# Side-chain swaps in a minibinder for a DOMON-like protein

The target was a DOMON-like domain-containing protein from Pseudomonadota.

Target sequence: MRSDSVQLHIAPPGTKMVWRRLDGYAIEHGVIGPVESDLLAHYQWEGEPCSMYFFCIRCAGDEVCFDHATYESLFPLEVGKSVAFRRSIGQWEWINRINVIDTERLSLDFGEVDTFVLACETQGQNNPFHVKNDIWYAPSIGWNVQFRYQDSRGESYGWQAIEFIPPH

Starting binder sequence: GEILLVDMNFGNGNRLVIYKEGDKFTYVLSKDGVDIFDDNRISKKDMMEMLFFFVQERWMDDKEWKAIMKIVRQ

Every structure and outcome here was predicted by computer, and none was measured in a lab.

## Lys45→Tyr

The starting binder served as the first template, the best design so far on which each variant was built. Its Lys45, in helix 1, formed a salt bridge with target Glu63. Swapping it for tyrosine made no clear difference to the prediction, and lysine stayed. The ring still lay against Glu63, suggesting that the charge pair was dispensable.

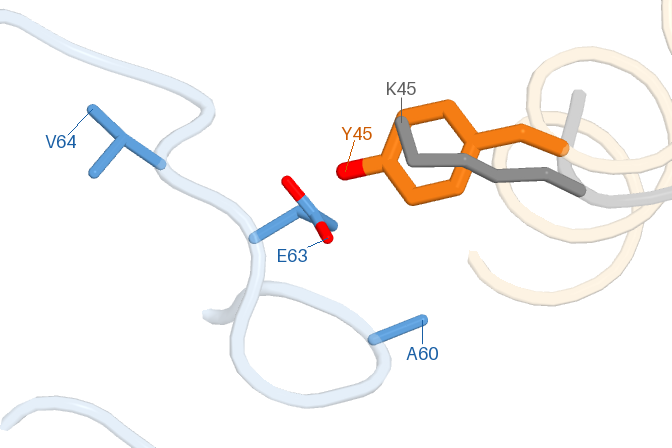
Lys45→Tyr, with the old side chain in gray, the new one in orange, and target Ala60, Glu63 and Val64 in blue. These views use one predicted model apiece and draw its polar contacts as dashes; some don't hold up in repeat predictions, and the text doesn't count them.

## Trp59→Phe

Binder Trp59, in the loop between the helices, rested against target Phe129 and Arg153. Phenylalanine in its place was favored by the calculation, and this variant became the template. Phe59 kept both partners, so the smaller ring may simply have fitted more comfortably. The gain came even though binder Asp39 lost its contact with target Gly90 and its hydrogen bond to Trp92.

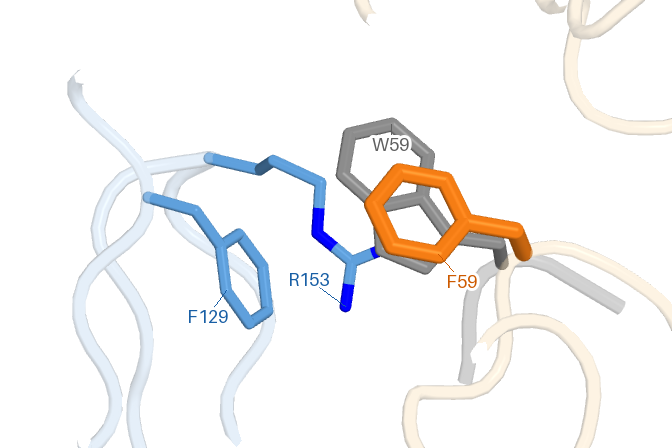
Trp59→Phe beside target Phe129 and Arg153.

## Arg58→His

In the same loop, the binder's Arg58 leaned on target Tyr157. The histidine variant scored level with the template and was not kept. His58 preserved the contact and added a hydrogen bond to Tyr157, which may only have repaid the cost of taking those polar groups away from water.

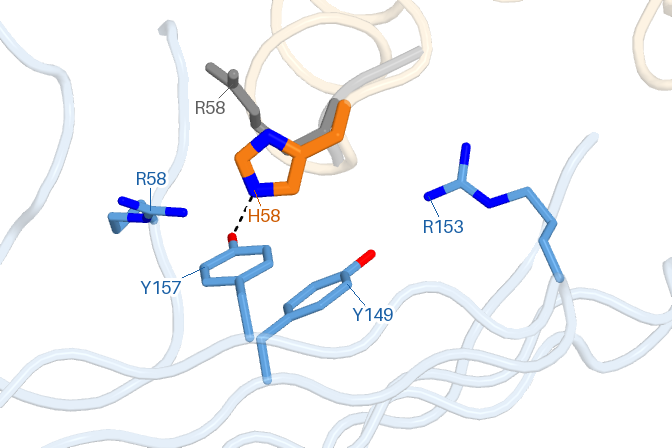
Binder Arg58→His among target Arg58, Tyr149, Arg153 and Tyr157.

## Asp38→Glu

Binder Asp38, on strand 4, hydrogen-bonded through its backbone to target Gln91 and Trp92, and through its side chain to Gln91. Lengthening it to glutamate was expected to reduce affinity sharply, so aspartate stayed.

The backbone bonds survived but the side-chain bond disappeared, while binder Asp39 regained its contacts with target Gly90 and Trp92. Because the charge was unchanged, geometry was the likely cause: an extra methylene can carry a carboxylate past its partner.

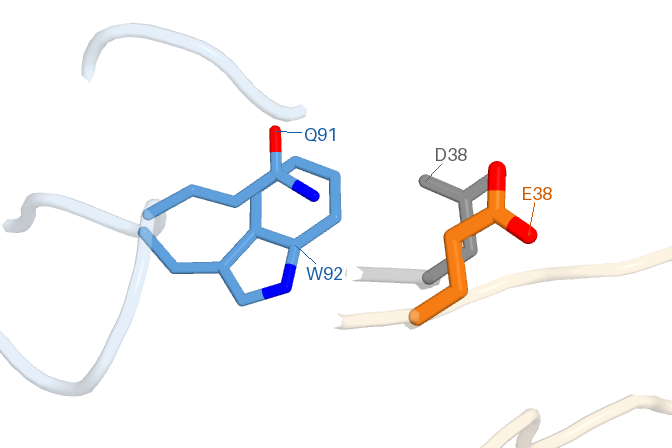
Asp38→Glu next to target Gln91 and Trp92.

## Ile42→Tyr

Farther along strand 4, binder Ile42 only grazed target Gly90. With tyrosine there, the variant scored far below the template and was dropped. The binder could not be placed reliably on the target, leaving no new contacts to interpret. Isoleucine suits strands well, and it may have supported the binder's own fold in a way that a large ring could not.

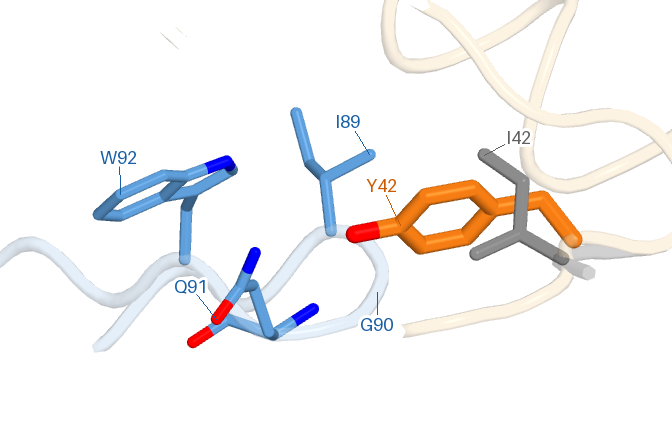
Ile42→Tyr, overlaid on the template's pose, near target Ile89, Gly90, Gln91 and Trp92.

## Asp46→Glu

Binder Asp46, in helix 1, made only glancing contact with target Ile89 and Gly90. The predicted effect of swapping it for glutamate was strongly negative, and the template stood. Glu46 brushed the same residues, and binder Asp39 again met target Gly90. These contacts did not explain the loss.

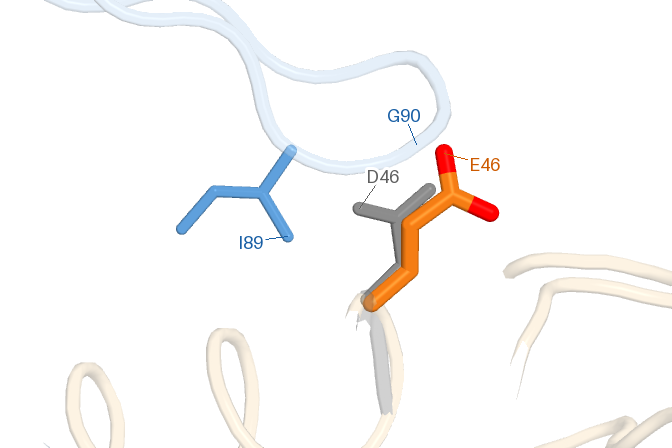
Asp46→Glu near target Ile89 and Gly90, with the template overlaid on the variant's pose.

## Ile42→Ser

This swap put a small polar serine in place of binder Ile42, at the fringe of target Gly90. It was heavily disfavored by the calculation and was discarded. No dependable arrangement of the complex emerged. With both a larger and a smaller replacement faring badly, the binder probably relied on isoleucine's branched, nonpolar shape to hold strand 4 in position.

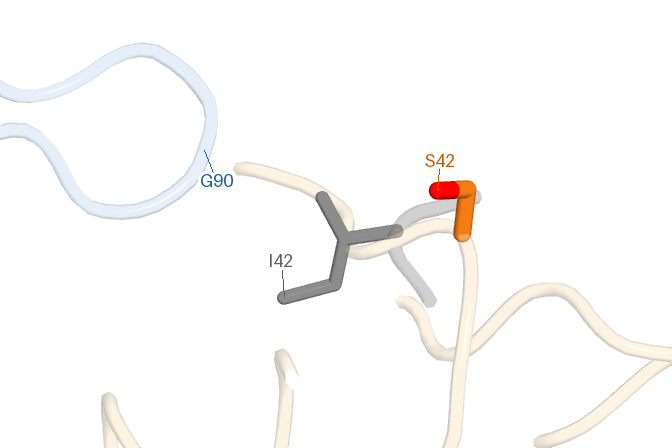
Ile42→Ser, overlaid on the template's pose, beside target Gly90.

## Phe37→Val

Binder Phe37, on strand 4, nestled among target Trp92, Trp94, Asn127 and Phe129. Valine here was expected to reduce affinity greatly, and phenylalanine was retained. The variant's position on the target was uncertain. Valine is also hydrophobic, but it presumably lacked the reach and flat face needed to fill this largely aromatic patch.

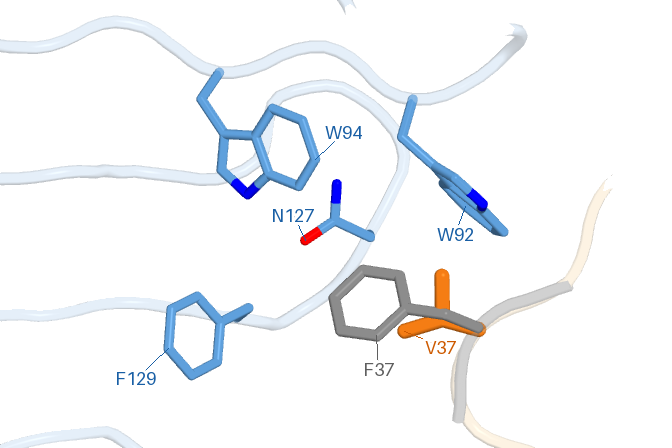
Phe37→Val, overlaid on the template's pose, among target Trp92, Trp94, Asn127 and Phe129.

## Asp39→Tyr and Glu57→Trp

Here two acidic binder residues became aromatic. Asp39, on strand 4, had touched target Gln91 and hydrogen-bonded to its backbone. Glu57, in helix 1, had lain against target Phe129, hydrogen-bonded to Tyr149, and bonded through its own backbone to Arg153.

The pair scored far below the template, and neither swap was kept. The prediction gave no trustworthy placement. Crowding or lost hydrogen bonds could have been responsible, but the blame could not be assigned to either swap alone.

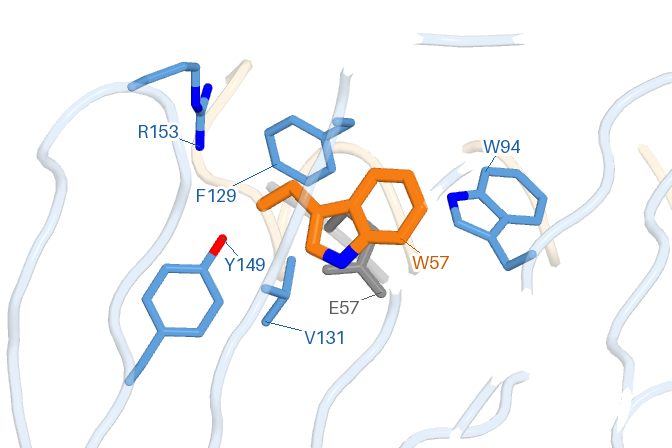
Glu57→Trp with target Trp94, Phe129, Val131, Tyr149 and Arg153.

## Glu57→His

Binder Glu57, with its links to target Phe129, Tyr149 and Arg153, was next changed on its own to histidine. This swap was expected to enhance affinity, and it joined Phe59 in the template.

His57 kept those interactions and also reached target Val131. A plausible reading is that a mostly uncharged side chain could still hydrogen-bond to Tyr149 while avoiding the cost of holding a carboxylate against nonpolar neighbors.

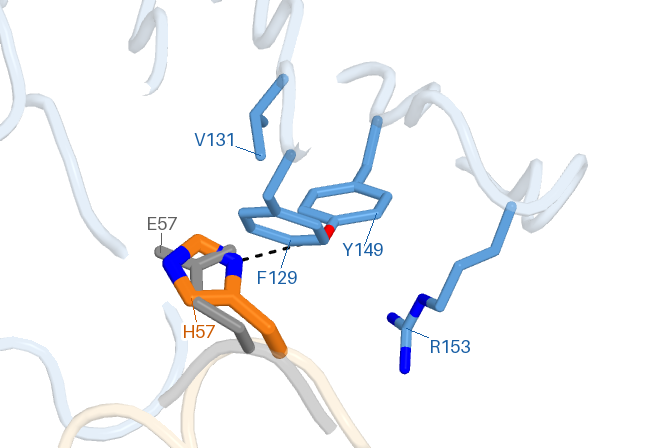
Glu57→His facing target Phe129, Val131, Tyr149 and Arg153.

## Trp65→Tyr

Binder Trp65, in helix 2, had no lasting contact with the target. The predicted effect of tyrosine was neutral, so the template kept tryptophan. Tyr65 found no consistent partner either, which probably explained why the choice of ring mattered so little.

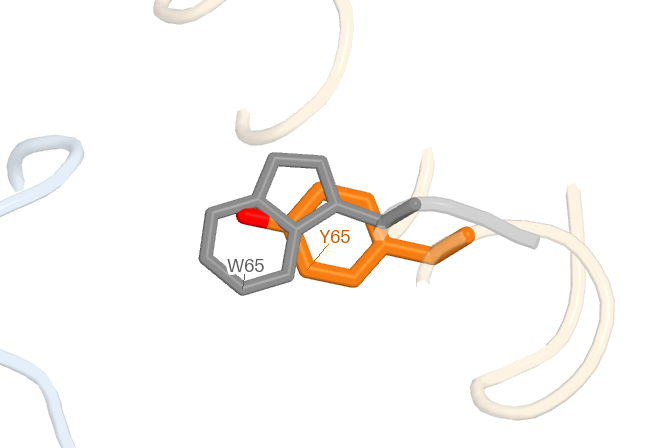
Trp65→Tyr, with no target residue near enough to be drawn.

## Arg58→Tyr

The binder's loop residue Arg58, still resting on target Tyr157, was swapped for tyrosine. The calculation had no clear preference, and arginine remained. Tyr58 touched target Tyr149 as well as Tyr157. Arginine, histidine and tyrosine all offer a flat group to lay against Tyr157, and perhaps that was all this position could usefully contribute.

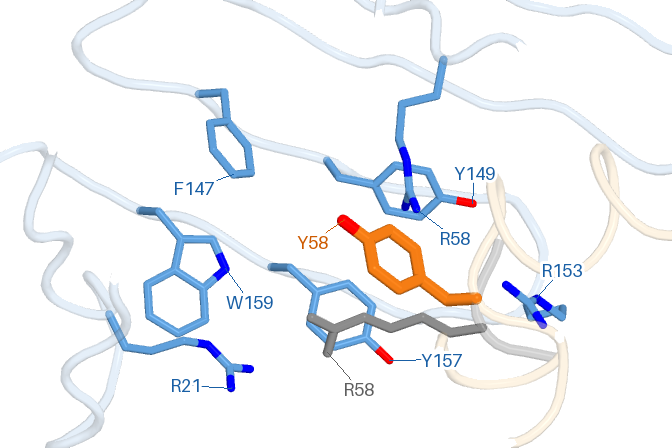
Binder Arg58→Tyr amid target residues including Tyr149, Arg153 and Tyr157.

## Asp62→Leu and Trp65→Tyr

Both of these swaps lay in binder helix 2. In the template, Asp62 formed a salt bridge with the target's Arg58, while Trp65 had no regular target partner. The variant carrying leucine and tyrosine scored above the template and replaced it.

Leu62 gave up the salt bridge and settled against target Trp45 and Glu46, and Tyr65 met target Glu48. In helix 1, binder Phe52 gained contact with target Trp45 and Cys50, and binder Val55 also reached Trp45. The likely benefit was a hydrophobic cluster around that tryptophan. Since Tyr65 alone had been neutral, leucine appeared to matter, but whether it needed the tyrosine was not tested.

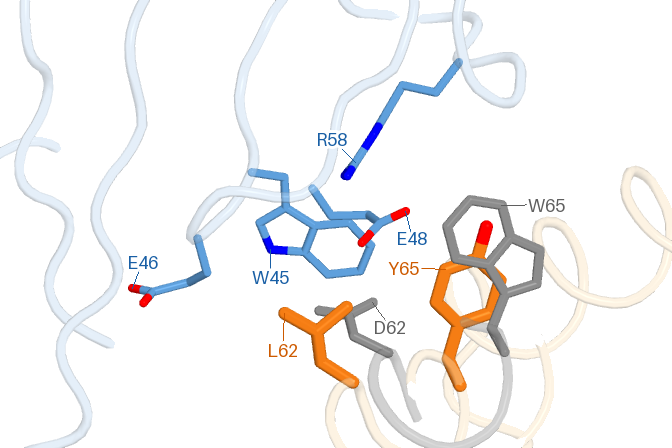
Asp62→Leu and Trp65→Tyr opposite target Trp45, Glu46, Glu48 and Arg58.

## Glu49→Arg

Binder Glu49, in helix 1, lay against target Ile89. Reversing its charge with arginine left the expected affinity about the same, and the swap was not adopted. Arg49 still touched Ile89, formed a salt bridge with target Glu63 and hydrogen-bonded to the backbone of target Ser88. It also approached target Arg87, where repulsion may have cancelled those gains.

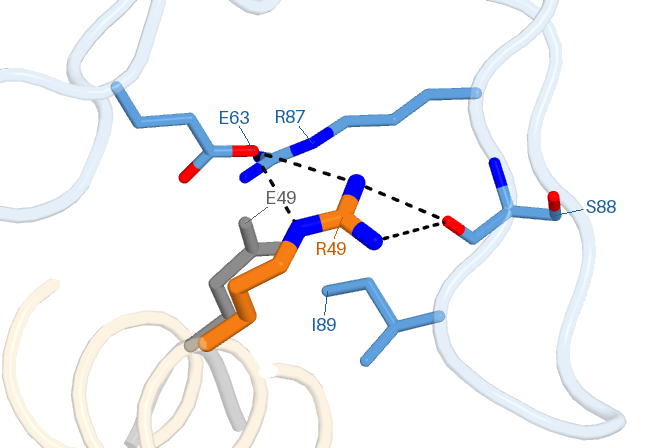
Glu49→Arg with target Glu63, Arg87, Ser88 and Ile89.

## Arg73→Asn

Near the end of helix 2, binder Arg73 formed a salt bridge with target Glu48. Asparagine there was disfavored by the calculation, so arginine stayed.

Asn73 made no persistent target contact, and binder Phe52 and Leu62 both lost touch with target Trp45, although binder Gln56 gained a hydrogen bond to target Arg87. The long, charged arginine may have acted as a tether that kept the helices seated around Trp45.

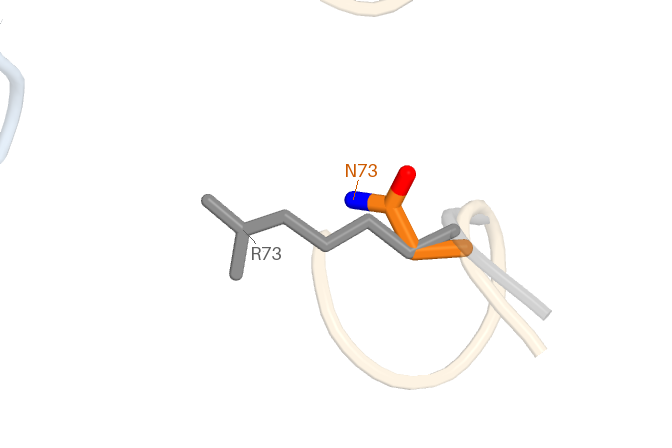
Arg73→Asn, with the template overlaid on the variant's pose and no target residue near enough to be drawn.

## His57→Asn

Binder His57 touched target Phe129 and Val131 and hydrogen-bonded to Tyr149 and, by its backbone, Arg153. An asparagine variant scored on a par with the template, which kept histidine. Asn57 lost Val131 but held the other partners, adding packing and a backbone hydrogen bond with Tyr149. This fitted the idea that histidine's advantage over glutamate came more from shedding charge than from reaching Val131.

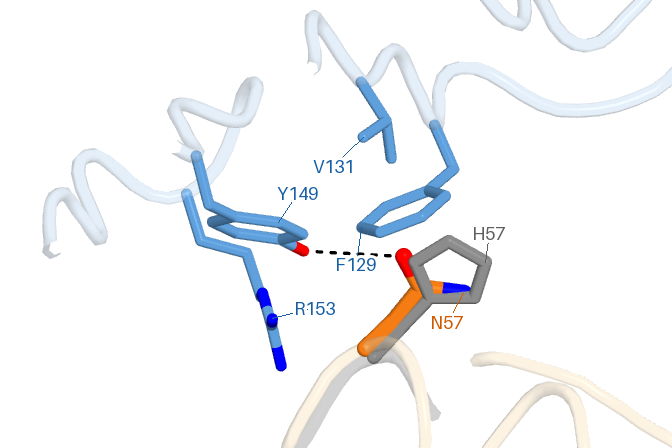
His57→Asn beside target Phe129, Val131, Tyr149 and Arg153.

## Gln56→Asp and Phe59→Asp

Aspartate replaced both binder Gln56, a helix 1 residue that skimmed target Trp45, Arg58 and Tyr157, and binder Phe59, which rested on target Phe129 and Arg153. The combined predicted effect was neutral, and the template was unchanged.

Asp56 lay against the target's Arg58 in a salt bridge, while Asp59 paired with Arg153 and no longer touched Phe129. The new charge pairs may have offset the lost ring packing, though the separate effects remained unknown.

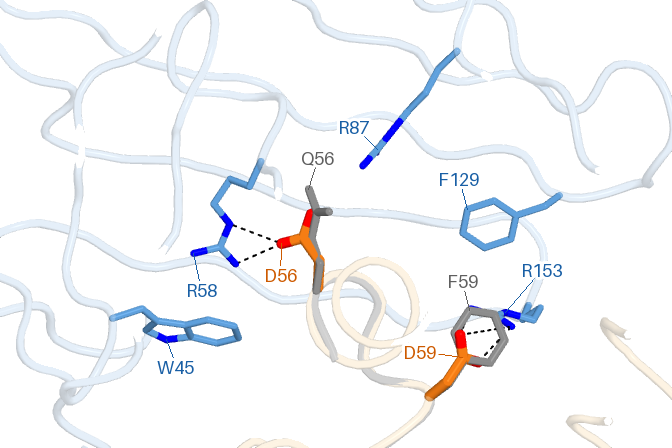
Gln56→Asp and Phe59→Asp with target Trp45, Arg58, Arg87, Phe129 and Arg153.

## The resulting design

The best design carried Trp59→Phe, Glu57→His, Asp62→Leu and Trp65→Tyr. It scored far above the starting binder, and its interface was predicted with confidence.

Final binder sequence: GEILLVDMNFGNGNRLVIYKEGDKFTYVLSKDGVDIFDDNRISKKDMMEMLFFFVQHRFMDLKEYKAIMKIVRQ

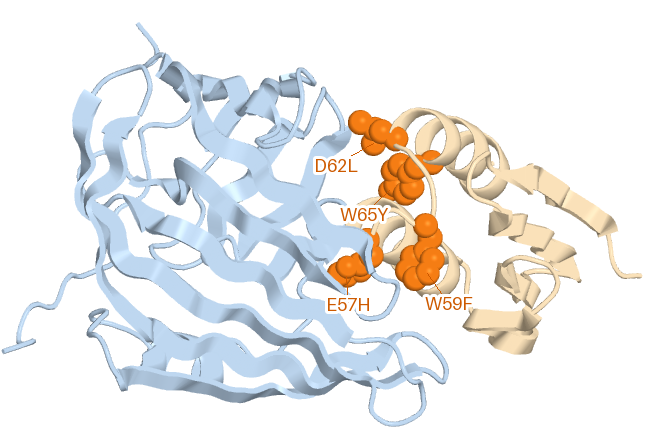
The whole final complex, with the target in pale blue, the binder in pale orange and the side chains that differ from the start as orange spheres.

## What this target wants from a binder

The predictions favored hydrophobic coverage of target Ile89, Trp92, Trp94 and Phe129, supplied by binder Phe37, Met50 and Phe53. Of these, only position 37 was varied, and its ring was strongly preferred to valine. Alongside, binder Tyr27, Asp38 and Asp39 provided hydrogen bonds to target Gln91 or Trp92, with the short aspartate favored at 38.

Around target Trp45, the calculation favored a second nonpolar group: binder Phe52, Val55 and Leu62, accompanied by Tyr65 and a positive Arg73 at target Glu48. Binder position 57 did best with an uncharged hydrogen-bonding partner for target Tyr149. At binder position 59, phenylalanine was preferred to tryptophan, though aspartate was tolerated together with Asp56. Binder positions 45, 49 and 58 accepted the swaps tried, but added contacts there brought no predicted gain.

The predictions argued against lengthening binder Asp38 or Asp46, shrinking Phe37, removing the Arg73 salt bridge, or placing bulky rings at 39 and 57 together. They also favored leaving Ile42 alone, however little of the target it touched.